# Mutating a minibinder against a DUF1653 domain-containing protein

The target is a DUF1653 domain-containing protein.

Target sequence: MAAPAAPDAITRDDRLMAAKALGYRSIEDATDYRNSSKQDREFADMCEWFSLHRMRHQAPRVPAAARWRHKKRGTEYEVVAVGELQMSSNMLVDGSSVVIYRGDDDRHWVRCEDEFHDGRFEKVETT

Starting binder sequence: MTKEELKNILLKAAEKYKEKFGVDASELAEKAAKIIEEKLEKEVTREDGEKVLKELKEIAAESLKNNEKQLAAFFYALLMVKSFLEENQ

Structure prediction before any mutation:
């Protein structure tokens, strides 16, 4: 029986990356019915390659139950998601990976993934 | 087909991509060309070419995991090699 977790479908982001990589202006242009079968195969292959790259580099999503403690302040945080920062200020590049986290006051905070893991946070083991 | 042809397709595609999009993947393309030179015989079967192509994709995935633009440039170059392999077998 095929593994039930197997179908990480090709995402819209994978298709955008593939379209951009091949010089299309949009997914619509990349899937235009007038494209040749060779163009369609190239787009499909590129989508697959980006999807495999994404799955290979899925950062370990910290499970919702995992807790992290700021070593100096002692406050604990749950990592909500590893995400993408849009419209970021200086010091970030387009498409940077970010960590989204929520404090006990329900405020959400966002940091570049590299900064979150630069040692200022430690994982709180529960067992 | 020959490993020289594969190397030339790869390097030319990376250069074309740099001209069109301004993304320079030449360092990784040269590394890939070296791997093609080291791992393939002068005459290349489609099967051996595809095996090296798979290896190059894996190397790119490790080397460029946080550099989407260079990854796109390198994947484009590998795609041109794949197309060449398919057209000549």
């Amino acid at each position: 029986m095929a593994a039930p977790a197997a179908p990480d479908a090709i995402t819209r982001d994978d298709r955008l990356m593939a379209a951009k990589a091949l010089g299309y202006r949009s997914i619509e242009d990349a899937t235009d019915y007038r494209n040749s079968s060779k163009q369609d195969r190239e787009f499909a292959d590129m989508c697959e390659w980006f999807s495999l790259h994404r799955m290979r580099h899925q950062a370990p999503r910290v499970p919702a139950a995992a807790r992290w403690r700021h070593k100096k302040r002692g406050t604990e945080y749950e990592v909500v998601a590893v995400g993408e920062l849009q419209m970021s200020s200086n010091m970030l590049v387009d498409g940077s990976s970010v960590v989204i986290y929520r404090g006990d006051d329900d405020r959400h905070w966002v940091r570049c993934e590299d900064e979150f893991h630069d040692g200022r946070f430690e994982k709180v083991e529960t067992t | 087909m020959t490993k020289e042809e594969l190397k030339n397709i790869l390097l030319k595609a990376a250069e074309k991509y740099k001209e069109k999009f301004g993304v320079d993947a030449s360092e990784l393309a040269e590394k890939a060309a070296k791997i093609i030179e080291e791992k393939l015989e002068k005459e290349v079967t489609r099967e051996d070419g595809e095996k090296v192509l798979k290896e190059l994709k894996e190397i790119a995935a490790e080397s460029l995991k946080n550099n989407e633009k260079q990854l796109a440039a390198f994947f484009y170059a590998l795609l041109m090699v794949k197309s060449f392999l398919e057209e000549n077998q």

Every structure and every effect on binding described here is predicted by computer, not measured.

## 1. M80R

M80R, in the binder's fourth helix, scores about level with the starting design. Met80 only grazes the target's Glu42, whereas arginine forms a salt bridge with it. Opposite charges are a natural match, but pairing them means giving up some contact with water, which may cancel the gain. The starting design remains the incumbent, the best design so far.

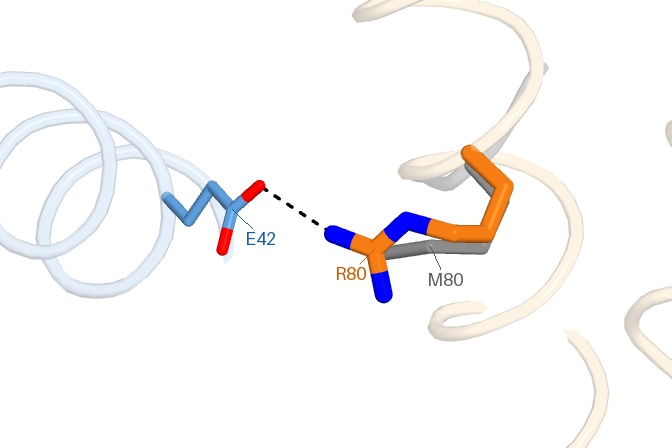
M80R beside the target's Glu42, with the old side chain in gray, the new one in orange and the target residue in blue. Only one of the repeated predictions is pictured each time, with dashes for its possible hydrogen bonds; only those that persist from model to model count as bonds in the text.

## 2. L79V

One position earlier, L79V underperforms the incumbent in silico. The binder's Leu79 rests against the target's Glu42, Met46 and Trp49, and with valine the binder can no longer be placed reliably. Valine is still hydrophobic, but it is shorter and less comfortable in a helix, so it probably fails to fill the same space. Leucine stays.

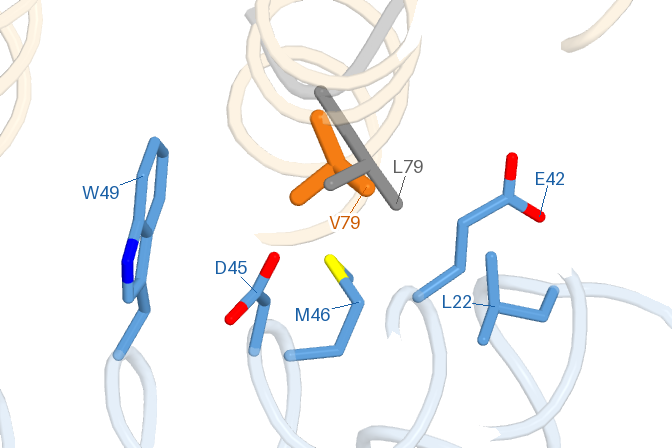
L79V among the target's Leu22, Glu42, Asp45, Met46 and Trp49.

## 3. A72L

A72L, also in helix 4, is predicted to be harmful. The binder's Ala72 sits against the target's Ala21, a meeting of two very small side chains. The leucine variant has no convincing bound arrangement. A likely reading is that the helices approach too closely here to admit extra bulk.

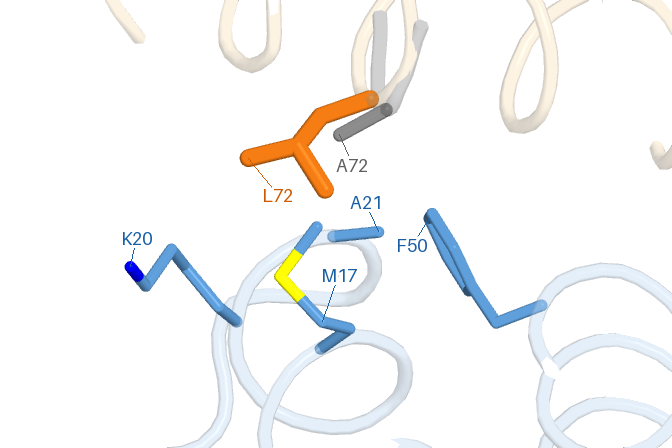
A72L with the target's Met17, Lys20, Ala21 and Phe50.

## 4. A72E

A72E scores below the incumbent. As with leucine, the close fit against the target's Ala21 gives way to an uncertain complex. Since a greasy replacement and a charged one both lose, size is the simplest shared explanation, though burying a charge could add to the cost. The binder keeps Ala72.

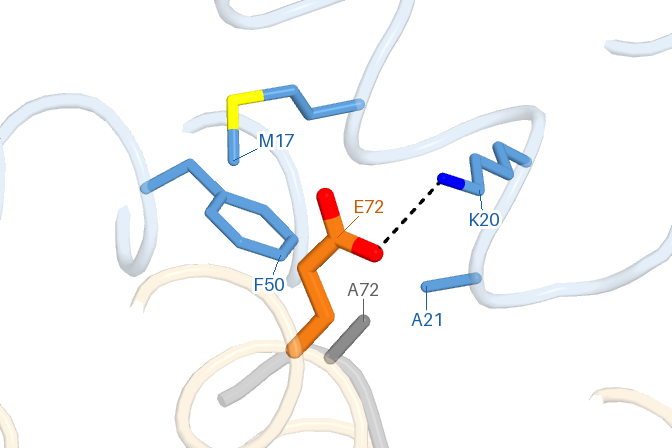
A72E facing the target's Met17, Lys20, Ala21 and Phe50.

## 5. Y17I

In helix 1, Y17I scores far below the incumbent and is discarded. The binder's Tyr17 makes only glancing contact with the target's Lys20 and Ala21, yet isoleucine leaves the binding mode unresolved. Such light contacts do not explain so large a loss. The ring may help hold the binder's own helices in place.

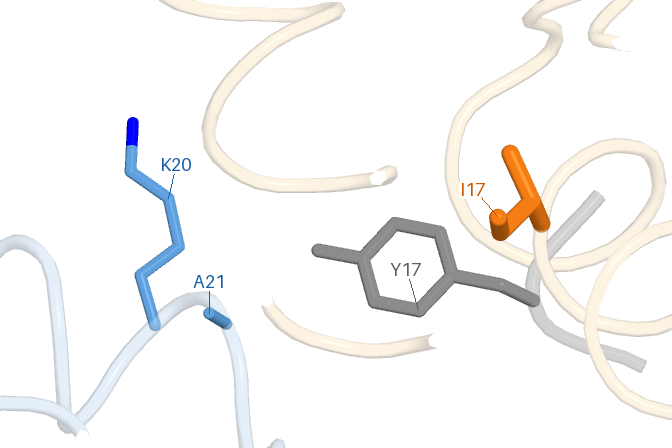
Y17I near the target's Lys20 and Ala21.

## 6. F75M

Back in helix 4, the prediction for F75M is a harmful one. The binder's Phe75 nestles among the target's Met46, Trp49, Phe50 and His53, a patch rich in rings. With methionine, no dependable complex emerges. A flexible, narrow chain presumably cannot reproduce the broad, rigid face that phenylalanine offers these neighbors, and Phe75 is retained.

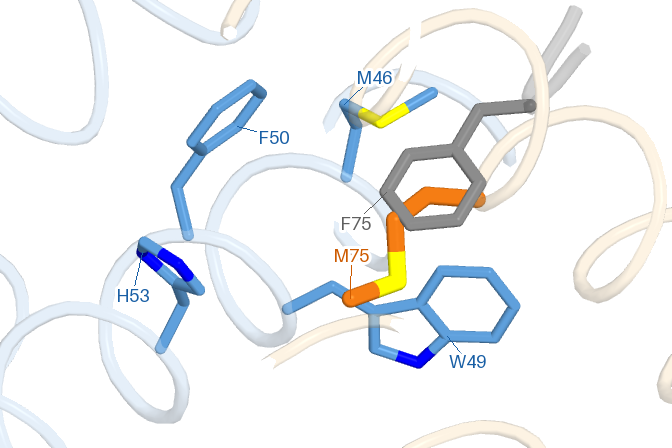
F75M amid the target's Met46, Trp49, Phe50 and His53.

## 7. K82Y

K82Y, further along helix 4, underperforms in silico. The binder's Lys82 does two jobs: its charged tip pairs with the target's Asp45, and it also lies against the target's Trp49. The tyrosine variant cannot be positioned with confidence. Its ring could in principle meet a tryptophan, but the lost charge and added bulk probably outweigh that. The incumbent stands.

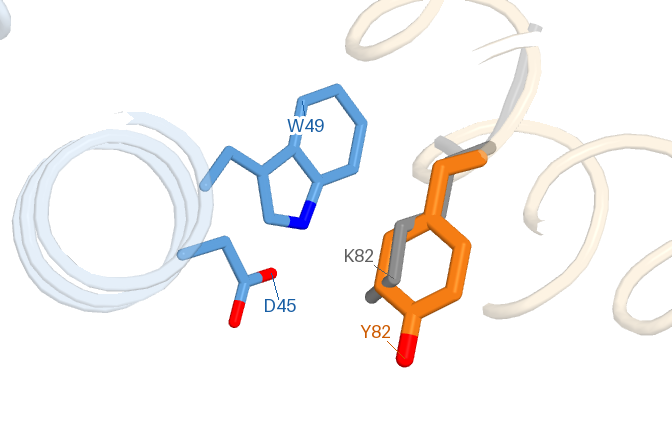
K82Y alongside the target's Asp45 and Trp49.

## 8. A61E

In helix 3, A61E is predicted to be harmless, but no better than the incumbent. The binder's Ala61 makes a backbone hydrogen bond to the target's His57. Glutamate instead leans on the target's His53 and His57 and forms a salt bridge with its Arg56. There seems to be room for a longer side chain, but the new contacts may only replace what is given up. The mutation is not kept.

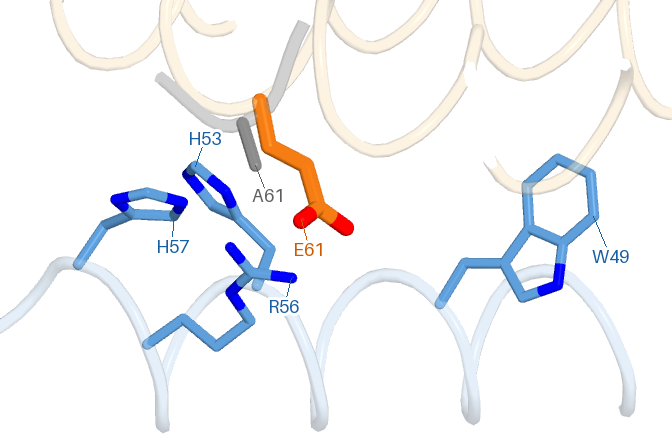
A61E with the target's Trp49, His53, Arg56 and His57.

## 9. A61S

A61S scores far above the incumbent. Serine preserves alanine's backbone hydrogen bond to the target's His57 and adds side-chain hydrogen bonds to both His53 and His57 of the target. A hydroxyl can donate and accept hydrogen bonds, which suits histidine partners. Set beside the glutamate result, this suggests that the site rewards a small polar group that adds bonds without disturbing the backbone contact. The A61S variant becomes the incumbent.

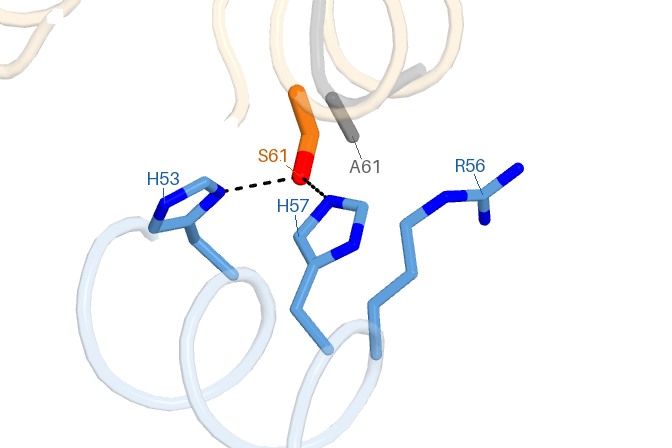
A61S beside the target's His53, Arg56 and His57.

## 10. E62D

Added next door, E62D outperforms the new incumbent in silico. Both Glu62 and Asp62 of the binder form a salt bridge with the target's Arg56, but with aspartate the binder's Glu58 also settles against that arginine. Being one carbon shorter, aspartate may hold Arg56 in a position that fits helix 3 better. The incumbent now carries A61S/E62D.

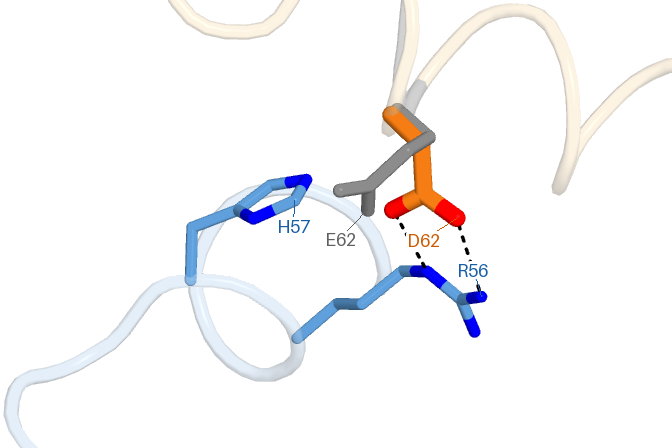
E62D with the target's Arg56 and His57.

## 11. L85I

L85I, late in helix 4, is predicted to be neutral. Neither leucine nor isoleucine keeps up any contact with the target from here. The two are equally large and similarly hydrophobic, so any role within the binder's fold is probably preserved. Leu85 stays.

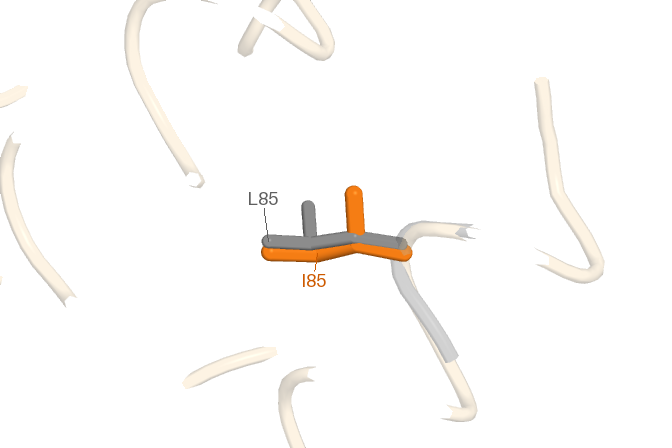
L85I, with the old binder laid onto the new pose and no target residue near enough to draw.

## 12. S83N

S83N roughly ties with the incumbent. In helix 4, the binder's Ser83 just brushes the target's Lys38 and Glu42, while the longer asparagine hydrogen-bonds to Glu42. As with M80R, a new polar link to this glutamate brings no predicted benefit, perhaps because water serves it equally well. The variant is set aside.

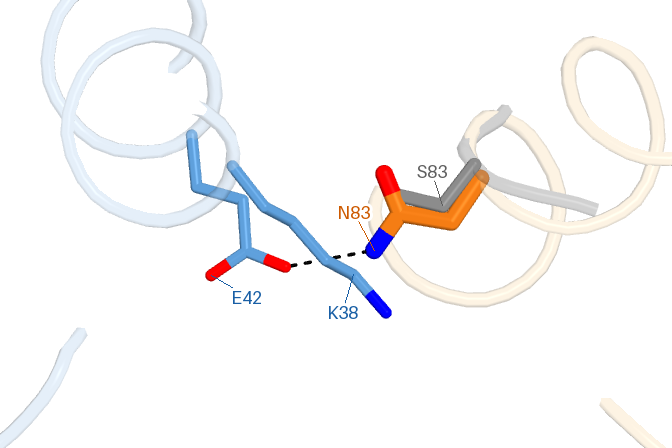
S83N near the target's Lys38 and Glu42.

## 13. E58L

In helix 3, E58L makes little difference in silico and is not adopted. The binder's Glu58 lies against the target's Arg56, and leucine does the same. This suggests that the contact depends more on the side chain's carbon atoms than on its negative charge.

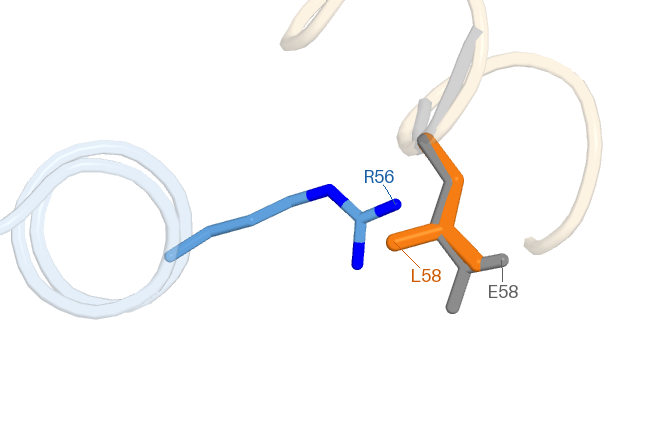
E58L next to the target's Arg56.

## 14. E68A

E68A, early in helix 4, is predicted to be harmless. The binder's Glu68 rests on the target's Met17, which alanine scarcely reaches. The binder's Leu79 also loses its contact with the target's Met46. Neither contact appears essential, but removing them gains nothing, so Glu68 remains.

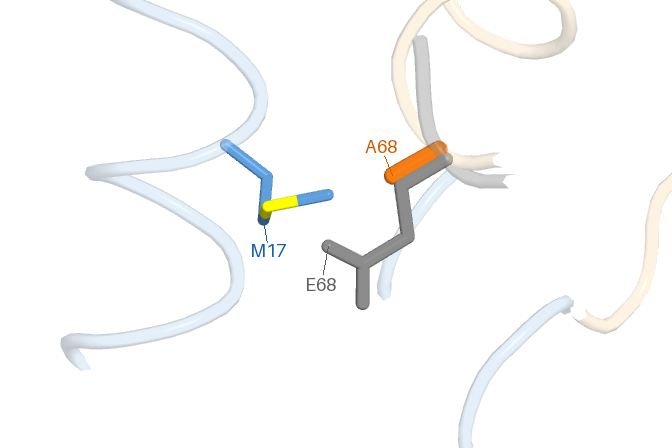
E68A beside the target's Met17.

## 15. L71Q

About a turn along helix 4, L71Q underperforms the incumbent in silico by a wide margin. The binder's Leu71 presses against the rings of the target's Phe50 and His53, and with glutamine no trustworthy pose is found. Glutamine is similar in size, so polarity is the likely problem: its amide would have to shed water to sit against a largely nonpolar surface. Leucine is kept.

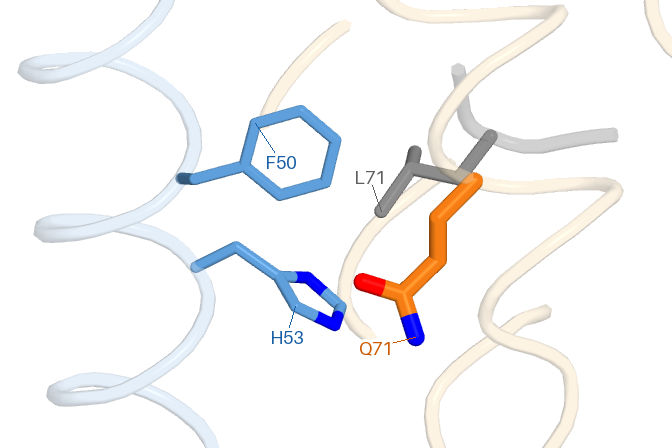
L71Q facing the target's Phe50 and His53.

## 16. E58R

E58R scores on a par with the incumbent. Like the glutamate it replaces, the binder's Arg58 lies against the target's Arg56, although two positive charges now sit close together. Contact between the binder's Leu79 and the target's Met46 is again lost. With acidic, hydrophobic and basic residues faring alike, position 58 looks permissive, possibly because water screens its charge. The incumbent is unchanged.

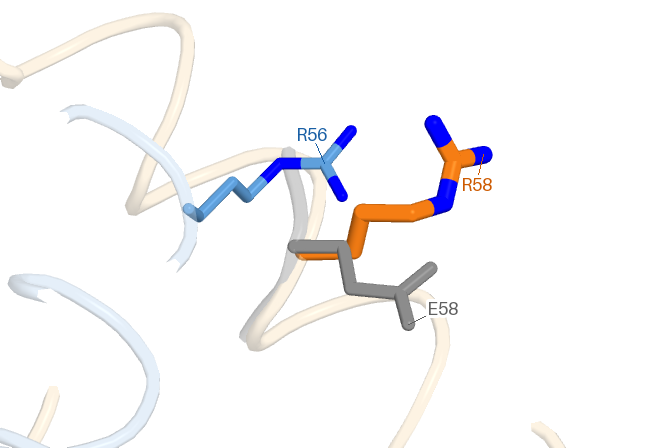
E58R with the target's Arg56.

## 17. L78F

L78F, in the middle of helix 4, is predicted to be harmful and is dropped. The binder's Leu78 touches the target's Trp49, and so does phenylalanine, so the contacts alone do not account for the loss. The larger, stiffer ring may crowd a tryptophan that several other binder side chains already surround.

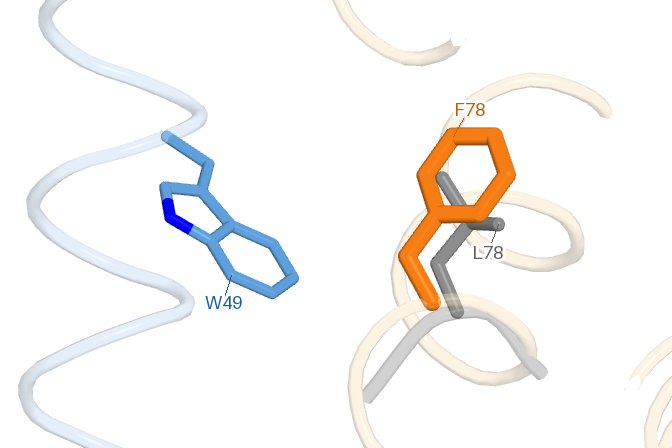
L78F against the target's Trp49.

## 18. L78V

L78V scores about the same as the incumbent. Valine maintains leucine's contact with the target's Trp49, while the binder's Lys82 loses some packing against the target's Asp45. Together with L78F, this suggests that position 78 tolerates shrinking better than growing. With no gain, Leu78 stays.

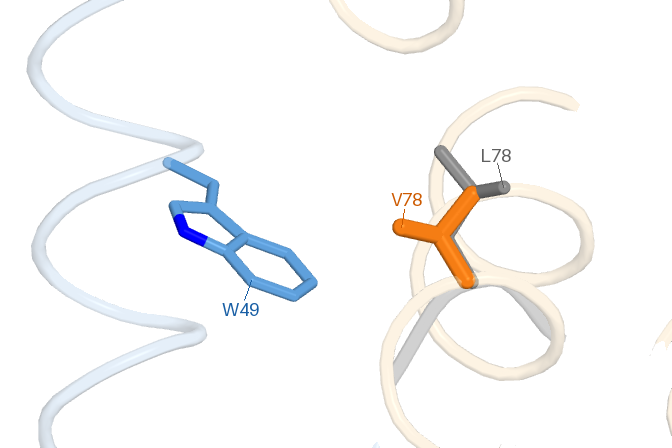
L78V beside the target's Trp49.

## The final design

The best design overall is A61S/E62D, which scores far above the starting binder and has a confidently predicted interface.

Final binder sequence: MTKEELKNILLKAAEKYKEKFGVDASELAEKAAKIIEEKLEKEVTREDGEKVLKELKEIASDSLKNNEKQLAAFFYALLMVKSFLEENQ

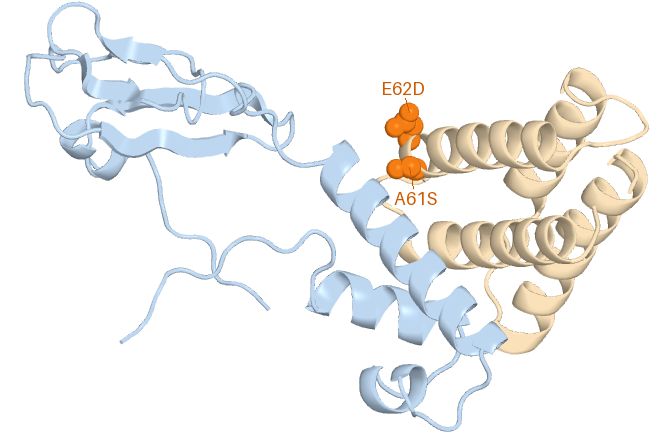
The whole final complex, with the target in pale blue, the binder in pale orange and the mutated side chains, Ser61 and Asp62, as orange spheres.

## What this target wants from a binder

The predictions favor a hydrophobic face on helix 4, where the binder's Leu71, Phe75, Leu78 and Leu79 cover the target's Met46, Trp49, Phe50 and His53. They prefer a nonpolar side chain at 71, an aromatic ring at 75 and leucine's reach at 79, while 78 accepts leucine or valine. Alongside, they favor a tiny Ala72 opposite the target's Ala21, and Lys82 pairing with the target's Asp45. The binder's Tyr17 is also worth keeping, and in the final model it hydrogen-bonds to the backbone of the target's Ala21.

The predicted gains come from short polar side chains on helix 3: serine at 61 for the target's His53 and His57, and aspartate at 62 for its Arg56. Binder positions 58, 68, 80, 83 and 85 tolerate the mutations tried without improving, even when they add a polar link to the target's Glu42.

The predictions argue against extra bulk at binder positions 72 and 78, a polar residue at 71, a shorter one at 79, trading Lys82 for tyrosine, and removing the rings at 17 and 75.